Engineer: The target is peptide deformylase from Parachlamydiaceae, the enzyme that removes the formyl group from new proteins. The site combines a partly hydrophobic pocket with a neighbouring surface rich in charged residues.

Target sequence: MLLSLAYYGNPILRKKAIPIERIDDSIRQLATDMIETMHATNGIGLAANQIGQLLSIFVTCVPIAQDDGTWIDGKDRVFINPKILAYSQEFQVFSEGCLSIPKLFSDVARPESIKIQAMDLDGNVFEETMTGYEATNFMHENDHLNGVLFIDRLHRTERKKIEPILQQIKKKYALKK

Starting minibinder, 73 residues: QLSEAEKVSAFRKKLEELLEKPGKISKEELRELVNFFQRDFANNDEASALLYRVLRKRRKAMEEEGDLAFFYI

This is the structural model for those sequences.
Amino acid sequence: MLLSLAYYGNPILRKKAIPIERIDDSIRQLATDMIETMHATNGIGLAANQIGQLLSIFVTCVPIAQDDGTWIDGKDRVFINPKILAYSQEFQVFSEGCLSIPKLFSDVARPESIKIQAMDLDGNVFEETMTGYEATNFMHENDHLNGVLFIDRLHRTERKKIEPILQQIKKKYALKK
Amino acid sequence: QLSEAEKVSAFRKKLEELLEKPGKISKEELRELVNFFQRDFANNDEASALLYRVLRKRRKAMEEEGDLAFFYI
């Protein structure tokens, strides 16, 4: 089932998700619906906050860059109760956009690598070291679970510069939920 | 180690070189610049404004060459 997106200005985007204590059929169905919604909206990540549910879950499908400048499809992943255990000291920059803030892209500096812990749909807790674009995608989605948007990661001068664009987006989507 | 004033001067000089350079700012140049900024200048408004000028120059060059991919992440 396709789920409705929350857009910039909706208070739910600023709320913290609550941990998932039990993985039941409702959580499996939610993950399925989020993956379908992510693909239908041409996103490569989607957090539950963005579909109006304050649950600690996000889904990703991060494309893989090729040497020839093309991209190939990634695989769908589900992260339940995600946690970042460690960050690299080195930073990288990628262009970031958000399904909840349409048509706004900006360069964001984030750590190059992270060590994470999460649960899968089978209830298995796992740890993983992520680098590059997948790490940036994970941090972006993990931020959503904490009520943080990528625009909060911009330096103050750039954040101030984009404010008029953000007000236009907020006005445009004020009648959508 | 360099003084605070010497660090700011070195950073500004590096940014100005990249702004005046013909061609595309490489991935390696960007990585070095961003890490220099994050280490020493994260709270400096002037350094931030200059960094974002370099980032915008690079984005524009990538768009003109068709090298930029935009993803909703």

Analyst: Every structure here is predicted, and every binding outcome is computed from those structures, not measured.

Engineer: Binder N35 touches target E90 and F91, hydrogen-bonding to the F91 backbone. Does N35→Q push affinity up or down?

Analyst: Down, by prediction. The mutant has no reliable pose, so its contacts cannot explain the loss.

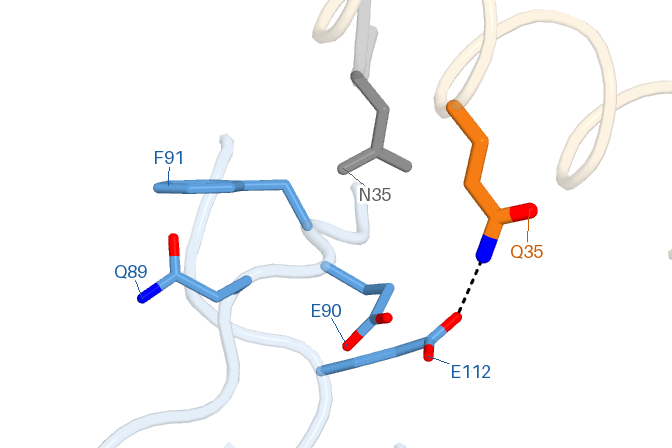
N35→Q near target E90, F91 and E112, with the old side chain gray, the new one orange and target residues blue. Throughout, dashed lines are the polar contacts of just the one model drawn; only those that persist from model to model count as bonds in the text.

Engineer: Binder V34 rests on target V93, and binder F70 on target F105. Would V34→K with F70→I bind less well than the start?

Analyst: Yes, less well in the model, with its placement uncertain. A charge on a hydrophobic contact or the lost aromatic ring could be responsible.

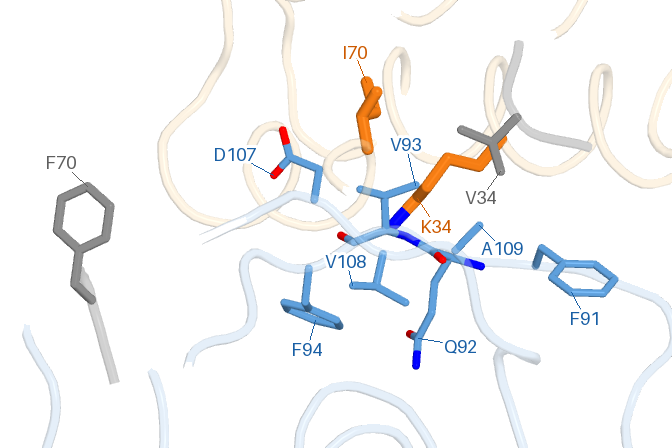
V34→K and F70→I overlaid on the earlier pose, with target F91, V93 and D107.

Engineer: Binder Q38 touches target F91, while binder D45 meets target T157 and salt-bridges R156. Can I order Q38→L with D45→W without losing binding?

Analyst: No, predicted binding drops, and no dependable pose emerges. Tryptophan cannot keep the salt bridge, which may contribute.

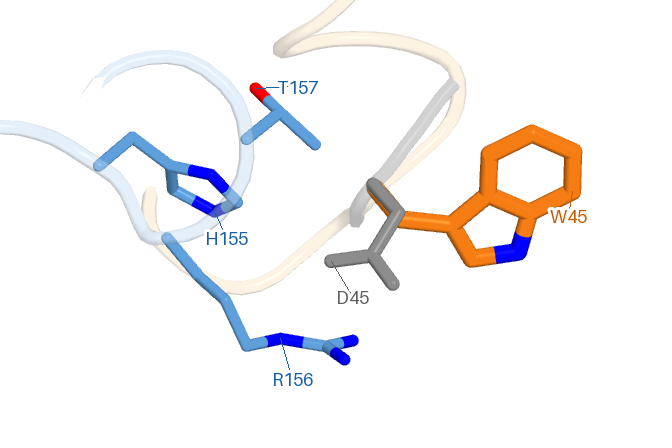
D45→W overlaid on the earlier pose, beside target H155, R156 and T157.

Engineer: Binder R59 salt-bridges target D107, and binder F71 nestles among target I44, P63, W71 and Y133. Which way does R59→E with F71→L move affinity?

Analyst: Down, the model suggests, without settling on a pose. Glutamate could repel D107, and leucine may fill the aromatic niche poorly.

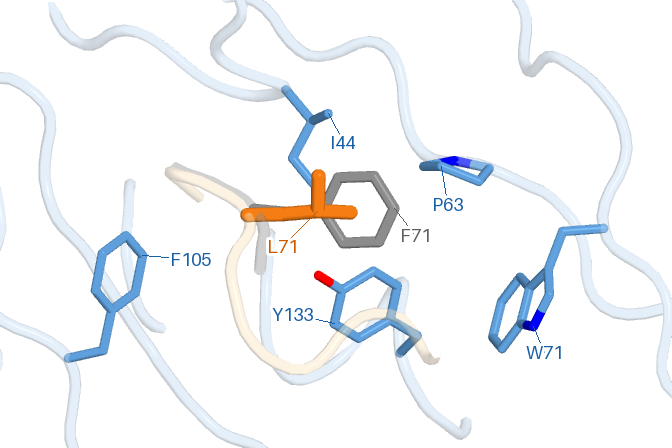
F71→L among target I44, P63, W71 and Y133.

Engineer: Would F71→L bind less well than the start if paired with Q38→A, trimming the side chain against target F91?

Analyst: Yes, predicted binding is weaker and the pose unresolved. Suspicion falls on the shared F71→L, though neither mutant isolates it.

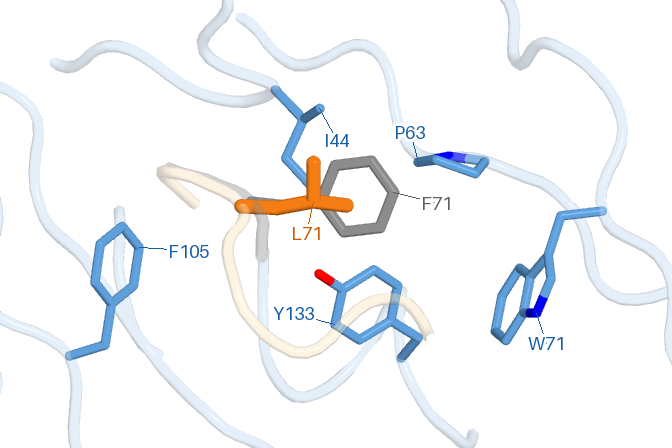
F71→L with target I44, W71, F105 and Y133.

Engineer: Binder D67 sits in a loop without a lasting target contact. Is D67→I safe to order?

Analyst: No, binding is expected to drop. The mutant cannot be placed reliably, and the contacts offer no explanation. The start remains the best design so far.

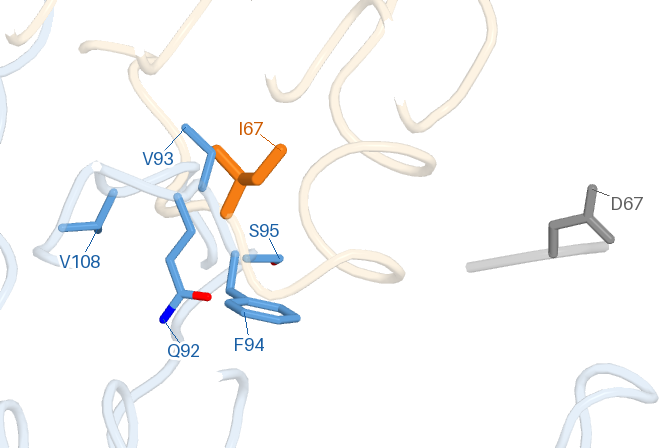
D67→I overlaid on the earlier pose, with target V93, F94 and S95.

Engineer: Does F70→E, replacing the binder's ring against target F105, raise or lower affinity?

Analyst: It raises predicted affinity. Glutamate still touches F105 and adds a hydrogen bond to target S95, probably suiting a spot that is partly polar. This becomes the best design so far.

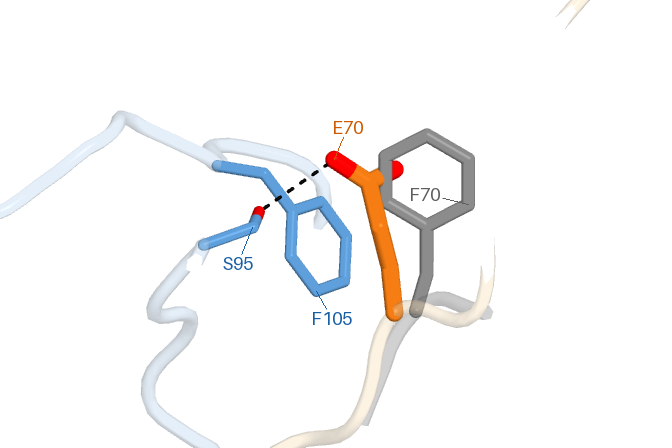
F70→E beside target S95 and F105.

Engineer: Binder L30 grazes target V93, and binder S48 hydrogen-bonds to target H155 and T157. Binder Y72 lies against target G97, C98, L99 and F105 and bonds to the I44 and K103 backbones. Would L30→V, S48→D and Y72→I, plus E70→D at the S95 contact, weaken binding?

Analyst: Yes, in the prediction. Binder V30 packs against V93, D48 adds bonds to the target backbone, and D70 keeps its partners. However, I72 loses target G97 and K103, and binder R56 loses its bridge to target E158. Removing tyrosine's reach and hydroxyl may outweigh the gains, but no mutation is isolated.

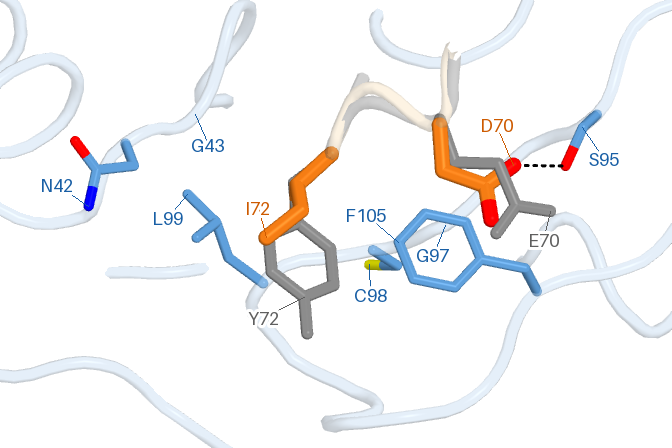
Y72→I and E70→D with target S95, G97, C98, L99 and F105.

Engineer: Binder I73 sits among target I44, E96, Y133, T136 and H140, its backbone bonded to G97 and N137. Can I safely order I73→Q with Q38→M, at the target F91 contact?

Analyst: Yes, modelled binding improves, and both carry forward. M38 keeps the F91 contact. Q73 trades some packing for hydrogen bonds to target Y133 and N137 and a backbone bond to G45. Satisfying the pocket's polar groups may help, as may methionine's greasier side chain.

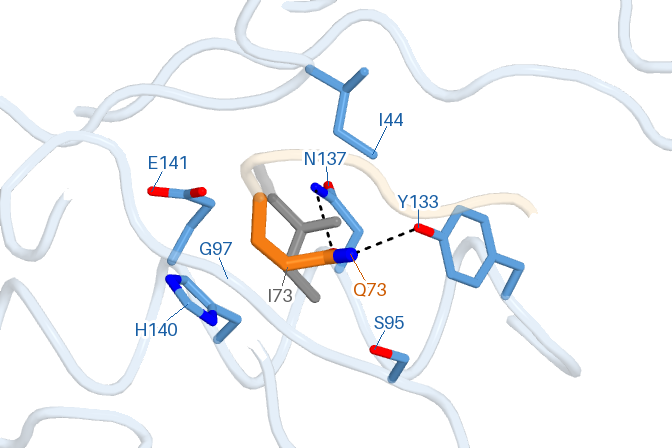
I73→Q amid target I44, G97, Y133, N137 and H140.

Engineer: Binder A49 brushes target T157, while binder Y52 touches target H155 and E158 and bonds to the D107 backbone. Does affinity rise or fall with A49→E and Y52→F, plus N35→Q at target F91 and S48→A at target H155 and T157?

Analyst: It is predicted to rise, so all four stay. E49 salt-bridges target K161, despite lying near E158. F52 packs against D107, H155 and E158, A48 touches H155 without serine's hydrogen bonds, and Q35 keeps asparagine's contacts. The new bridge plausibly helps, but credit cannot be assigned. N35→Q alone is unfavorable in the starting design, so its cost is either offset or dependent on context.

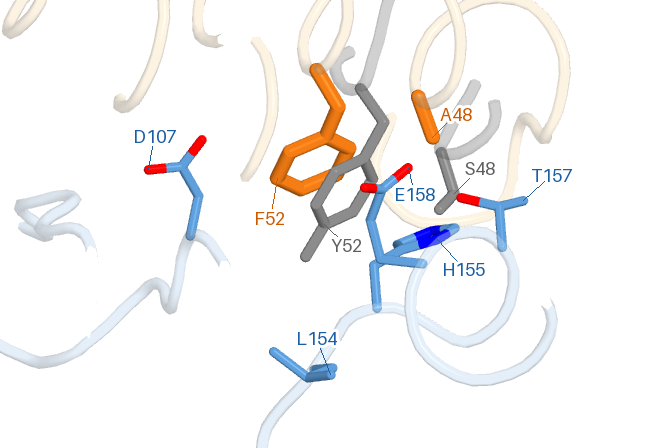
Y52→F and S48→A near target D107, H155, T157 and E158.

Engineer: Binder L55 touches target D107, and binder D67 still has no steady partner. Would L55→V with D67→I bind less well than the best design so far?

Analyst: No, better by prediction, and both are kept. V55 meets target V93, and I67 meets target G69. Binder R56 gains a bridge to D107, and the backbone of binder L68 bonds to target W71, which binder A69 no longer touches. The loop may sit differently now, which could explain why D67→I fares otherwise than in the starting design.

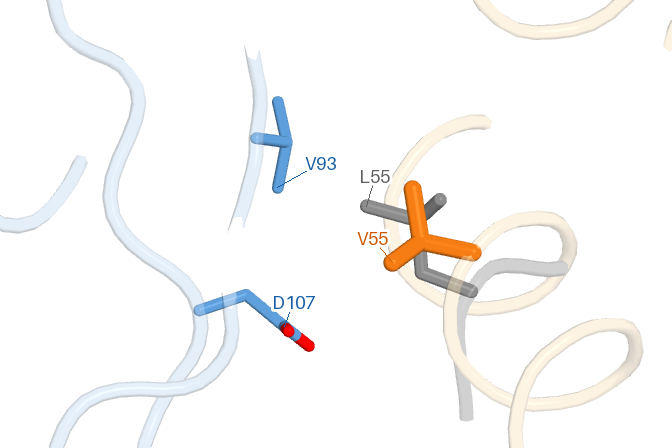
L55→V with target V93 and D107.

Engineer: Neither L30 nor F36 of the binder now holds a target contact. Can I order L30→F with F36→A without worry?

Analyst: Yes, computed binding holds steady, though the pair is not adopted. Neither new residue engages the target, which is probably why. Target D107 gains binder V55 as a neighbour and loses its bridge to binder R56.

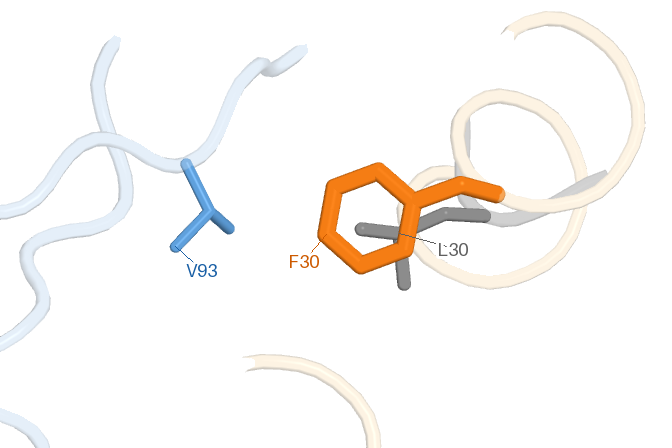
L30→F with target V93.

Engineer: Binder E16 is off the interface, and binder A42 bonds through its backbone to target H155. Does E16→K with A42→S move affinity up or down?

Analyst: Neither direction, the model suggests, so neither is kept. K16 finds no partner, and S42 makes the same bond, which presumably needs no particular side chain.

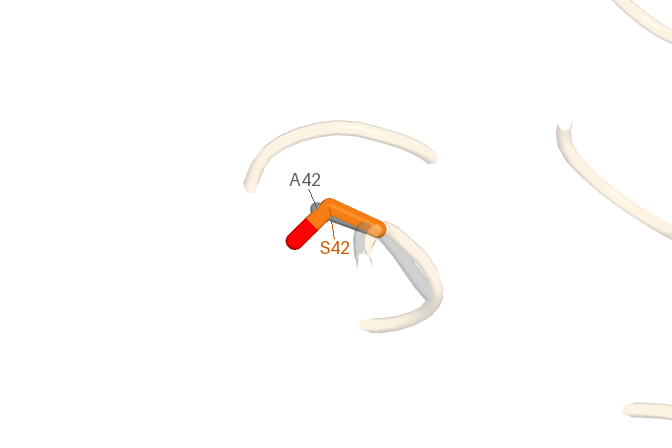
A42→S, with no target residue near enough to draw.

Engineer: Binder Q73 touches target E96 and H140, and its side chain bonds to target Y133. Would Q73→L bind less well?

Analyst: No, about as well by prediction, and Q73 stays. Leucine keeps the backbone bonds to target G45, G97 and N137. Its packing against target I44 and Y133 seems to compensate for the lost hydrogen bond.

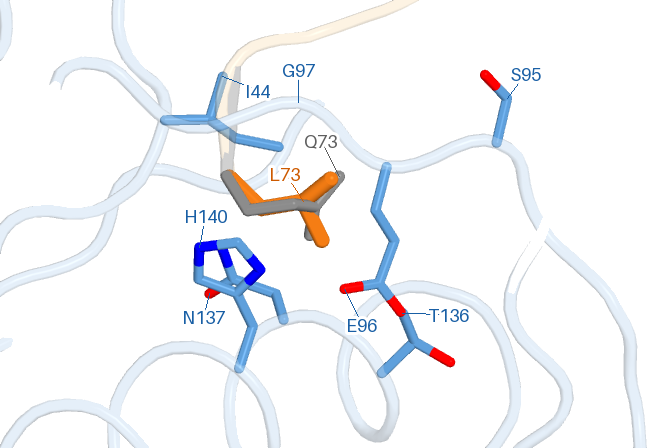
Q73→L amid target I44, E96, G97, N137 and H140.

Engineer: Binder Q35 bonds to target F91, binder E49 to target K161, and binder L68 to target W71, which also lines the niche for binder F71. Can I order Q35→W, E49→Y, L68→V and F71→Y without losing binding?

Analyst: No, predicted binding falls sharply. W35 retains only target E90, Y49 disengages, V68 merely grazes W71, and Y71 loses it. Binder I67 also leaves target G69. Loosening several anchors at once probably explains the size of the drop.

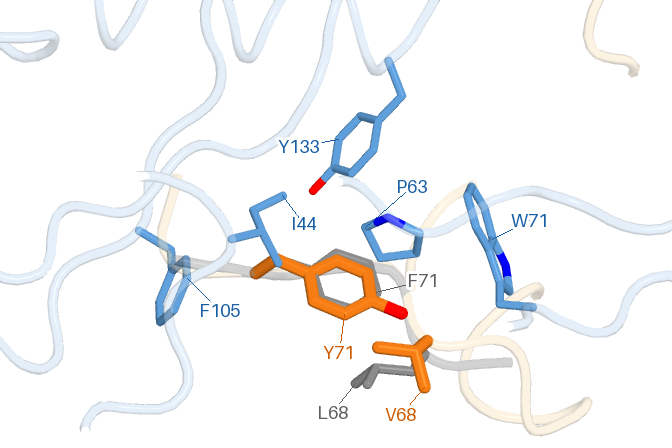
F71→Y and L68→V with target I44, P63, W71 and Y133.

Engineer: Which design is best overall?

Analyst: The one carrying N35→Q, Q38→M, S48→A, A49→E, Y52→F, L55→V, D67→I, F70→E and I73→Q. It is predicted to bind far better than the start, with a confidently modelled interface.

Final sequence: QLSEAEKVSAFRKKLEELLEKPGKISKEELRELVQFFMRDFANNDEAAELLFRVVRKRRKAMEEEGILAEFYQ

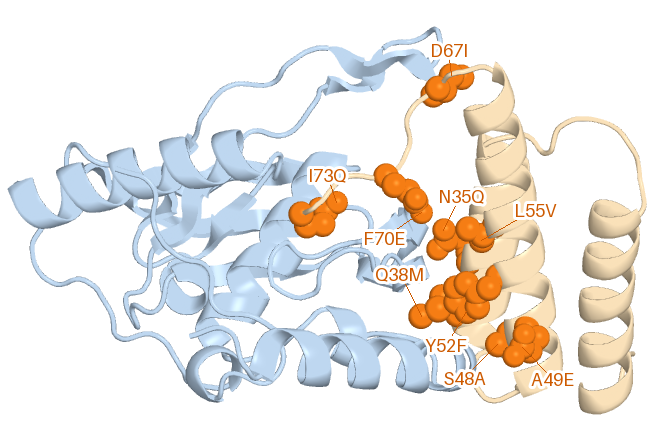
The final complex, with the target pale blue, the binder pale orange and side chains changed from the start as orange spheres.

Engineer: What does this target want from a binder?

Analyst: The predictions favor a tail that bonds through its backbone to target I44, G45 and G97. That tail carries E70 for target S95, F71 for the niche at target W71, Y72 along target G97 to L99, and either glutamine or leucine at 73.

On the binder's helices, they favor nonpolar V34, M38 and V55 over target F91 and V93, with A48 and F52 against target H155 and an amide at 35 for the F91 backbone. Opposite charges complete the interface: binder R31 with target E112, binder D45 and E49 with target R156 and K161, and binder R56 and R59 with target D107.

They discourage replacing the binder's F71 or Y72, putting charge at 34, reversing it at 59, or placing bulky aromatics at 35, 45 or 49, although each of these warnings comes from mutations made in combination.